# Substitutions in a nanobody against an archaeal nucleotidyltransferase domain protein

The target was an archaeal polymerase beta nucleotidyltransferase domain-containing protein.

Target sequence: MMMQKVRELKKRHLNQLKKELPRIKEELIKLGALKIILFGSAVRNELGLMSDIDLVVIIESNKSYIERSVEIYKKIQPIDVDLLIYTPYEFNHMSKENLFIQHILKEGKLIFERDEKT

Starting nanobody, numbered sequentially along the chain: QVQLVESGGGSVQAGGSLRLSCAASGQTFIIYSLGWFRQAPGKEREGVAALNIPRGSTYYADSVKGRFTVSLDNAKNTVYLQMNSLKPEDTALYYCAASKVYGRASRLFASVDYWGQGTQVTVSA

A model of the two together, with the target as the first chain:
């Protein structure tokens, strides 16, 4: 009985995440995202009851990191999805100085890149 | 480099309230959590409350749950600790803290990269 309820919760969680990722991606694109990188357990196809989806988002902004993050979270209201929201400048700095971001660049999956050939 | 500056400490009678402030400046995009620690005389420094920066989720020590609230004013890059129903055992030097380690808000209690100077809170009977 307890194991059956855990399986039902896991299935509902996975279905919610499958709906949530496309929604959040579309909203970020509308907000002007330049690049979106998926990382974490979703990249490894290890989605389960305790799974989350993690995104790195590159977007132009004249607001501070903290102000930008709170504003975007309020607009999107992600459910069980973490967003790390950087400007191109900030992301370039993190890619050189932060081992966790360097790992994301190696192991993450690019799921959107804006085409700005002009 | 991140700088943390606390303010708002002081003396209050038991049952009273205080609000601490911590202004964060510098390269705030390198931190994933902000929060508060405290150190009472003769005791080890302990985590009090933590906030995950992007998500805004919070974590509290059991001793302060229901009485303390951590929050963020994003326009001022300032984290607050609202302390209600204060007790003499809350008397301590309170520190703002930040972590560069990615994870849940509670990760701050295990890993701090930046400390503030501390602000004294004294609760009299």
């Amino acid at each position: 009985m307890m194991m059956q309820k855990v399986r039902e919760l896991k299935k509902r969680h996975l279905n919610q995440l499958k709906k949530e990722l496309p929604r959040i991606k579309e909203e970020l694109i509308k907000l002007g995202a330049l690049k979106i990188i998926l990382f974490g357990s979703a990249v490894r196809n290890e989605l389960g009851l305790m799974s989350d989806i993690d995104l790195v988002v590159i977007i132009e902004s004249n607001k501070s990191y903290i102000e930008r993050s709170v504003e975007i979270y309020k607009k999107i209201q992600p459910i069980d999805v973490d967003l790390l929201i950087y400007t191109p400048y900030e992301f370039n700095h993190m890619s050189k100085e932060n081992l966790f971001i360097q790992h994301i660049l190696k192991e993450g999956k690019l799921i959107f890149e804006r085409d700005e050939k002009t | 480099q991140v700088q943390l500056v606390e303010s708002g400490g002081g003396s209050v009678q038991a049952g009273g309230s205080l609000r601490l402030s911590c202004a964060a400046s510098g390269q705030t995009f390198i931190i994933y959590s902000l929060g508060w620690f405290r150190q009472a005389p003769g005791k080890e420094r302990e985590g009090v409350a933590a906030l995950n920066i992007p998500r805004g989720s919070t974590y509290y020590a059991d001793s302060v749950k229901g009485r303390f609230t951590v929050s963020l004013d994003n326009a001022k890059n300032t984290v607050y600790l609202q302390m209600n129903s204060l007790k003499p055992e809350d008397t301590a030097l309170y520190y703002c803290a930040a972590s560069k380690v990615y994870g849940r808000a509670s990760r701050l209690f295990a890993s701090v990269d930046y400390w503030g100077q501390g602000t004294q809170v004294t609760v009299s009977a």

Structures and effects on binding were all computed rather than measured.

## N52R

N52R in CDR2 was predicted to improve binding. The asparagine had no steady partner, whereas the longer, positively charged arginine formed a salt bridge with target D82. Binder R55 gave up its own bridge to D82, and binder I53 and N74 lost their packing against target Y65 and E67, respectively. The new pairing apparently outweighed these losses. This variant became the template, the design on which subsequent variants were built and against which they were compared.

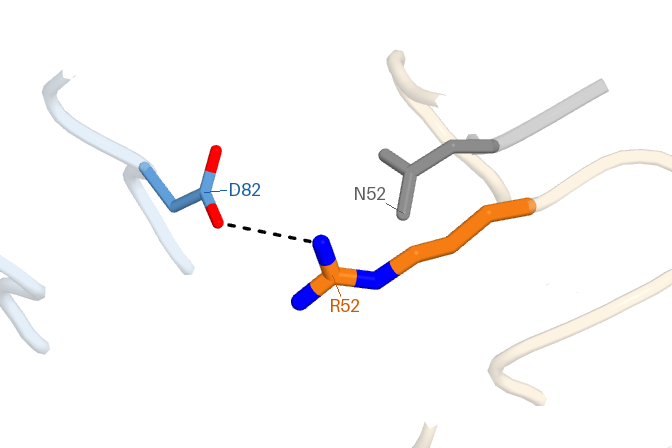
N52R beside target D82, with the old side chain in gray, the new one in orange and the target in blue. Throughout, dashed lines are the polar contacts of just the one model drawn; some don't hold up in repeat predictions, and the text doesn't count them.

## Q27R

Q27R in CDR1 was predicted to be tolerated, with binding about the same. Glutamine had only grazed target H93, and arginine made a hydrogen bond to it. That extra bond brought no evident benefit, so the template kept Q27.

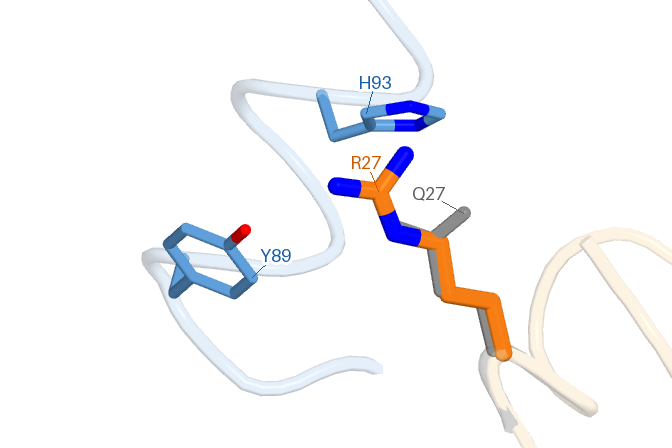
Q27R with target Y89 and H93.

## I30L and Y32F

With I30L and Y32F in CDR1, predicted binding was stronger. Isoleucine had rested against target M94, while leucine only brushed H93 and M94. Losing the hydroxyl at binder position 32 removed a hydrogen bond to target Y86, but the ring stayed on L84 and also reached M94 and N98. Binder K100 gained a backbone hydrogen bond to target N98. Neither substitution could be credited separately, and both entered the template.

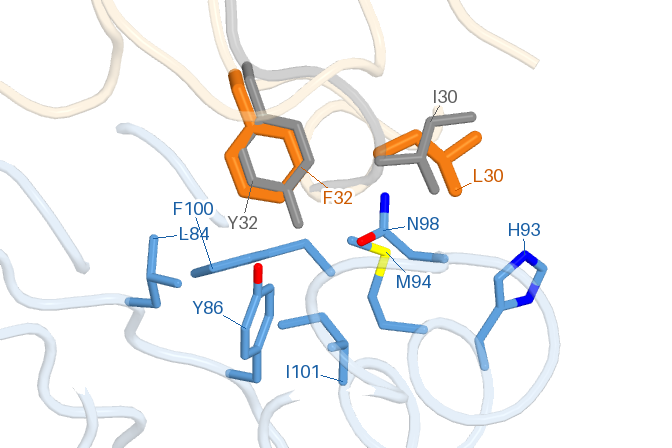
I30L and Y32F among target L84, Y86, H93, M94 and N98.

## F32L and Y102L

Combining F32L in CDR1 with Y102L in CDR3 was predicted to be severely damaging. In the template, F32 lay against target L84, M94 and N98, while Y102 hydrogen-bonded to target D54 and D82 and covered L84 and F100. The variant could not be placed reliably on the target, so its contacts were unknown. Removing both rings and leaving a nonpolar side chain near two carboxylates may have been responsible. Neither leucine was kept.

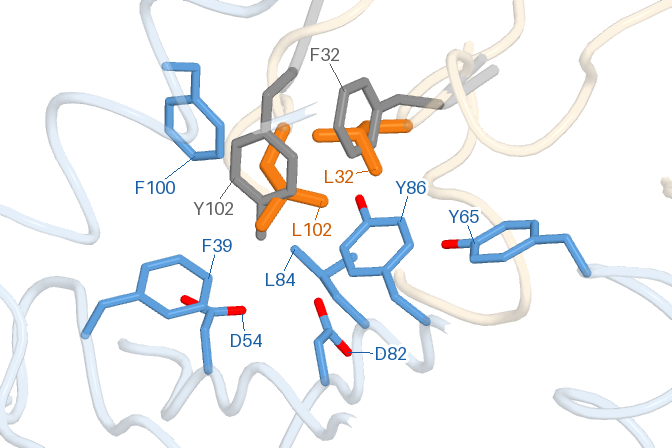
F32L and Y102L with target D54, D82, L84, Y86 and F100.

## Q27M and R104H

Q27M in CDR1 and R104H in CDR3 left predicted binding essentially unchanged. Methionine settled against target H93, which glutamine had only skimmed, and histidine lost the arginine's faint contact with target M50. Binder T28 also came away from target I66. The template stayed as it was.

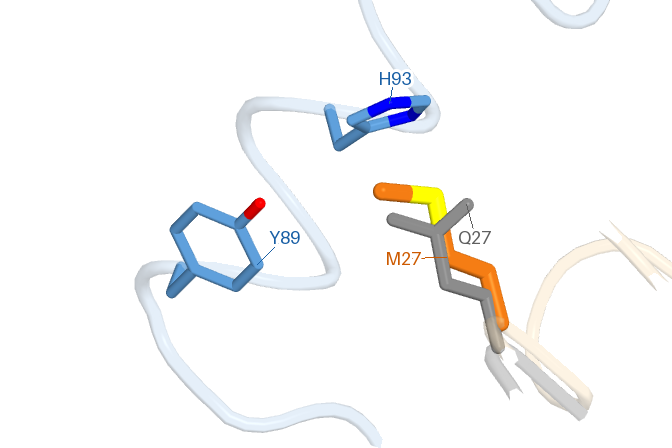
Q27M next to target Y89 and H93.

## F32Y and P54G

The variant carrying the reversion F32Y and the CDR2 substitution P54G was predicted to bind better. Tyrosine recovered its hydrogen bond to target Y86 and remained on L84, giving up M94 and N98. The backbone bond from binder K100 to N98 went too.

Proline had pressed against target S69 and Y73, whereas glycine scarcely met that helix. Meanwhile, binder I53 gained packing on target I66, binder R55 regained its salt bridge with target D82, and binder F29 reached target Y89. A smaller, more flexible residue may have let CDR2 sit more comfortably, although P54G was not tested alone. Both substitutions were carried forward.

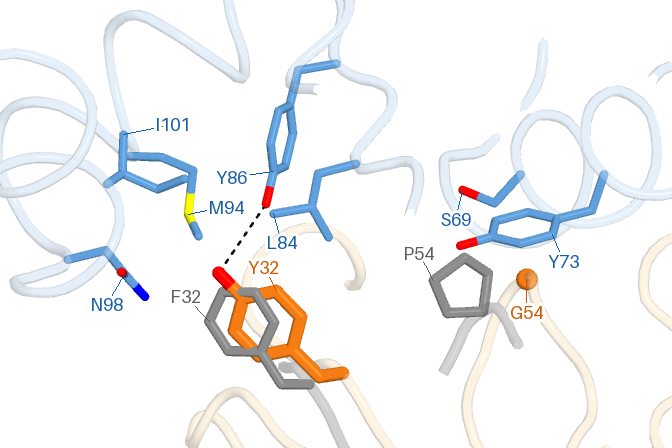
F32Y and P54G with target S69, Y73, L84, Y86, M94 and N98.

## L30F and G54I

L30F together with G54I was expected to hurt binding badly. Both positions had made only glancing contacts. Phenylalanine now leaned on target M94 and E97, and isoleucine on target Y73, D82 and L84. The added packing did not itself explain the result, but a branched, nonpolar group may have crowded D82, the partner of binder R52, R55 and Y102. The pair was dropped.

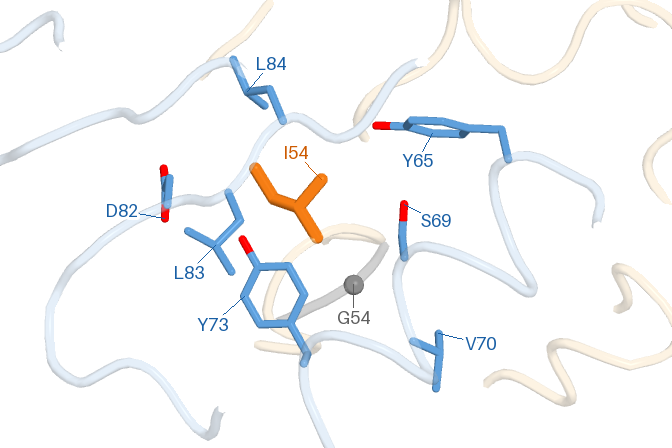
G54I amid target S69, V70, Y73, D82 and L84.

## G54M and Y102R

Predicted binding was far weaker with G54M and Y102R. Methionine extended to target Y73 and L84. Arginine replaced the tyrosine's hydrogen bonds to target D54 and D82 with salt bridges, keeping contact with F100 but losing L84. Binder R55 added a hydrogen bond to the backbone of target P78. Matching the acidic patch in charge was not enough, perhaps because of the bulk at binder position 54 or the missing ring at 102. The template was retained.

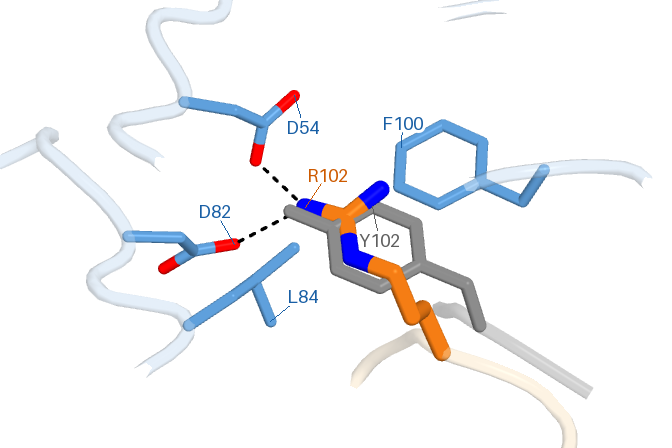
Y102R with target D54, D82, L84 and F100.

## F29R and Y32F

F29R and Y32F in CDR1 were predicted to impair binding. F29 had nestled among target Y65, Y86, Y89, E90, H93 and M94, and arginine retained only Y65, E90 and M94. A charged, flexible chain probably suited this largely aromatic pocket less well. Position 32 again lost its hydrogen bond to target Y86, this time touching L84 and F100. Binder R55 gained a salt bridge with target D52 and binder Y102 met target F39, but the variant was not adopted.

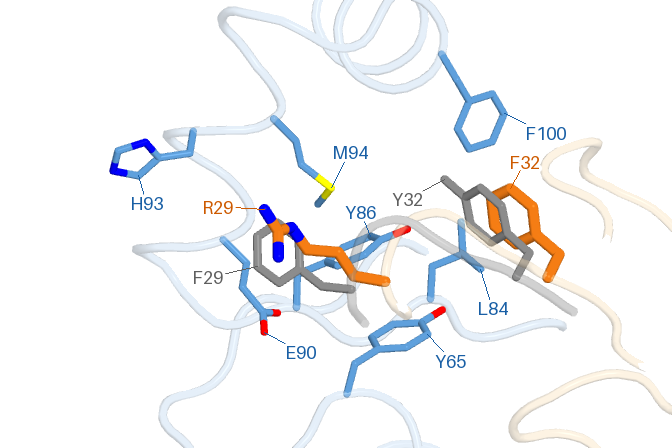
F29R and Y32F with target Y65, L84, Y86, E90, M94 and F100.

## R55T and R104Y

R55T in CDR2 and R104Y in CDR3 were expected neither to help nor to hurt. Threonine stayed against target Y73 but lost the salt bridge to D82 and a hydrogen bond to the V81 backbone. Binder Y104 found no steady partner, where arginine had brushed target M50. The charge at position 55 seemed dispensable, possibly because binder R52 also paired with D82. The template kept R55 and R104.

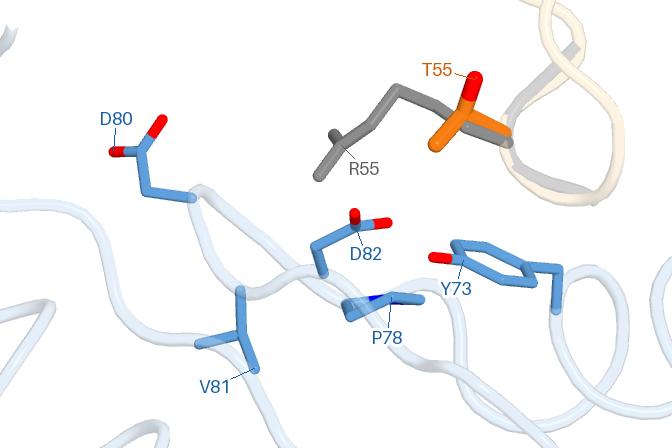
R55T near target Y73, V81 and D82.

## F29L and L30V

The nanobody with F29L and L30V was predicted to bind much worse. Leucine at position 29 kept only a slight touch on target Y65. The neighbouring valine took over part of the pocket, meeting target Y65, Y86 and M94, but apparently could not replace the ring. Binder T28 left target I66, and framework residue N74 lost its hydrogen bond to the backbone of target E67. Neither substitution was carried forward.

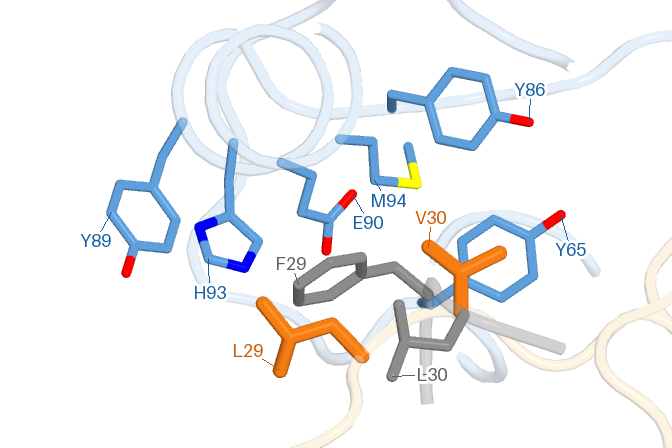
F29L and L30V among target Y65, Y86, Y89, E90, H93 and M94.

## I53L and G54H

In CDR2, I53L with G54H was predicted to be highly damaging. Binder I53 had lain against target Y65 and I66, whereas leucine hardly reached I66. Histidine made a backbone hydrogen bond to target Y73 and pressed on D82 and L84. Binder Y102 lost its packing on D82 and binder N74 its bond to target E67, although binder R104 gained a salt bridge with target D52. Like isoleucine and methionine, histidine may have intruded on the surface used by Y102, but each came with a second substitution. The template was unchanged.

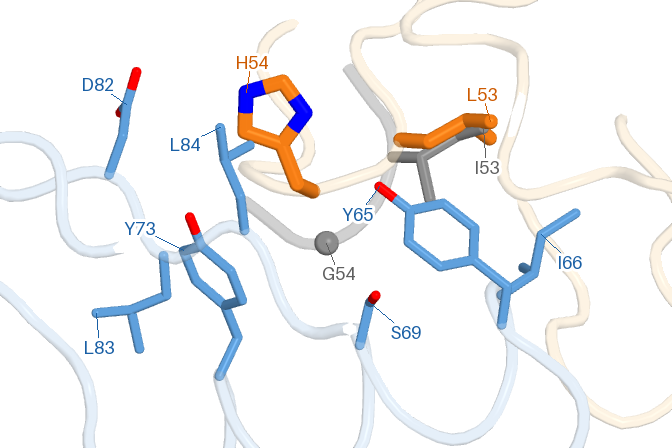
I53L and G54H with target Y65, I66, Y73, D82 and L84.

## Y32L and Y102N

Y32L and Y102N were predicted to be tolerated, with little change in binding. Leucine only grazed target I53 and L84, asparagine only grazed target F100, and the tyrosines' hydrogen bonds to target Y86, D54 and D82 disappeared. Neighbouring residues may have compensated: binder I31 made a backbone hydrogen bond to target Y65, and binder V101 made one to target N98 while resting on M94.

The contrast with F32L and Y102L suggested that a polar residue at 102 suited the acidic patch better than leucine, though the templates also differed at position 54. Both tyrosines stayed in the template.

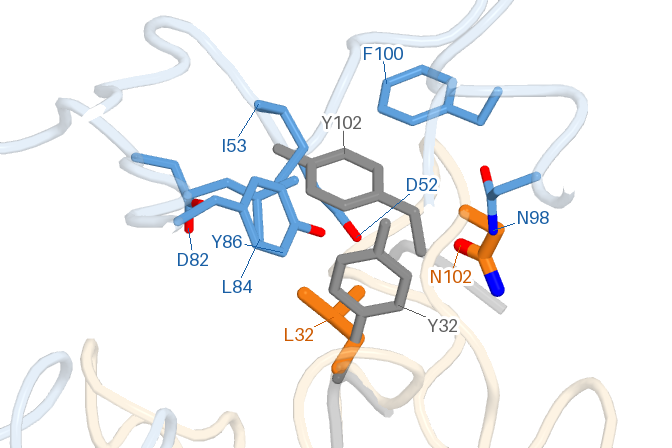
Y32L and Y102N with target I53, D82, L84, Y86, N98 and F100.

## Q27T and F29D

Q27T and F29D made predicted binding much weaker. Threonine lost a marginal contact with target H93, and aspartate withdrew from the pocket except for a light touch on target Y65. New packing by binder L30 and Y32 did not make up for this. Since position 27 had accepted other residues, F29D was the likelier cause, placing a short, negative side chain by aromatic rings and target E90. The variant was set aside.

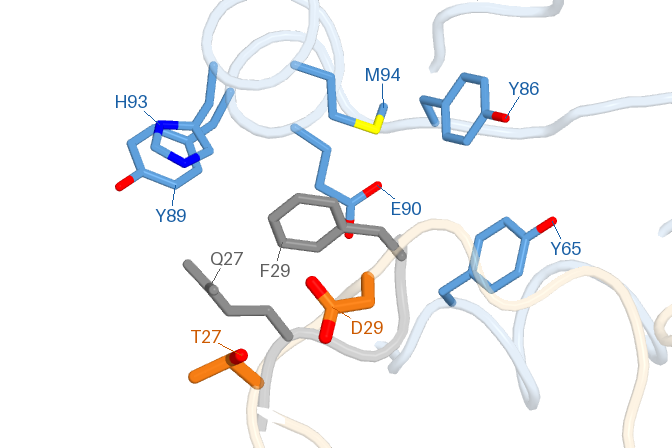
Q27T and F29D with target Y65, Y86, Y89, E90, H93 and M94.

## F29M

F29M on its own was predicted to impair binding. Methionine preserved the contacts with target Y65, Y86, E90, H93 and M94, losing only Y89. Binder Q27, L30 and R55 gained contacts, but binder Y102 lost both its hydrogen bond and its packing with target D82. Even a large hydrophobic chain seemed an incomplete replacement for the flat, rigid ring, and F29 remained.

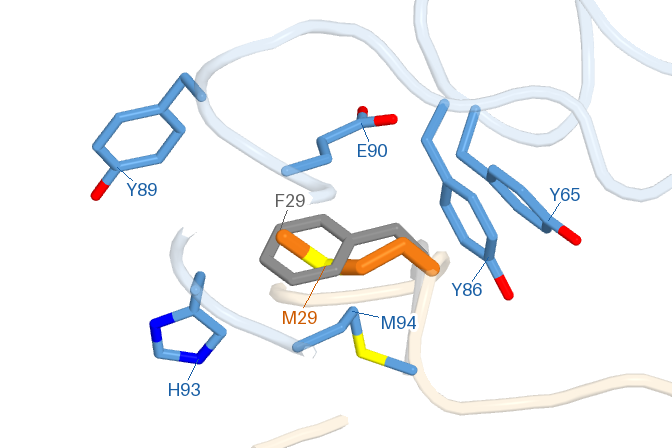
F29M surrounded by target Y65, Y86, Y89, E90, H93 and M94.

## The design with I30L, N52R and P54G

The best design carried I30L, N52R and P54G, with position 32 back at its original tyrosine. It was predicted to bind far better than the starting nanobody, and its interface was modelled with confidence.

Final sequence: QVQLVESGGGSVQAGGSLRLSCAASGQTFLIYSLGWFRQAPGKEREGVAALRIGRGSTYYADSVKGRFTVSLDNAKNTVYLQMNSLKPEDTALYYCAASKVYGRASRLFASVDYWGQGTQVTVSA

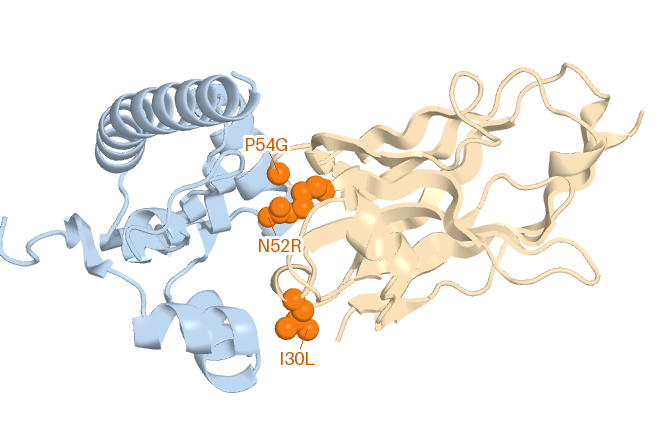
The whole final complex, with the target in pale blue, the binder in pale orange and side chains that differ from the start as orange spheres.

## What the predictions favored

The predictions favored phenylalanine at binder position 29, in the pocket formed by target Y65, Y86, Y89, E90, H93 and M94. Every variant with an aliphatic or charged residue there fared worse. In CDR2 they favored arginine at 52 to pair with target D82, and glycine at 54. Binder T28, I53, L72, N74 and N77 completed the interface along the target's S64 to V70 stretch, though none was tested alone.

Tyrosines at binder positions 32 and 102 combined packing around target L84 with hydrogen bonds to target Y86, D54 and D82, yet leucine at 32 with asparagine at 102 was an acceptable alternative. Binder positions 27, 55 and 104 tolerated change without gain. The predictions argued against removing the ring at 29, placing leucine at both 32 and 102, and, on the evidence of paired substitutions, putting a bulky side chain at 54.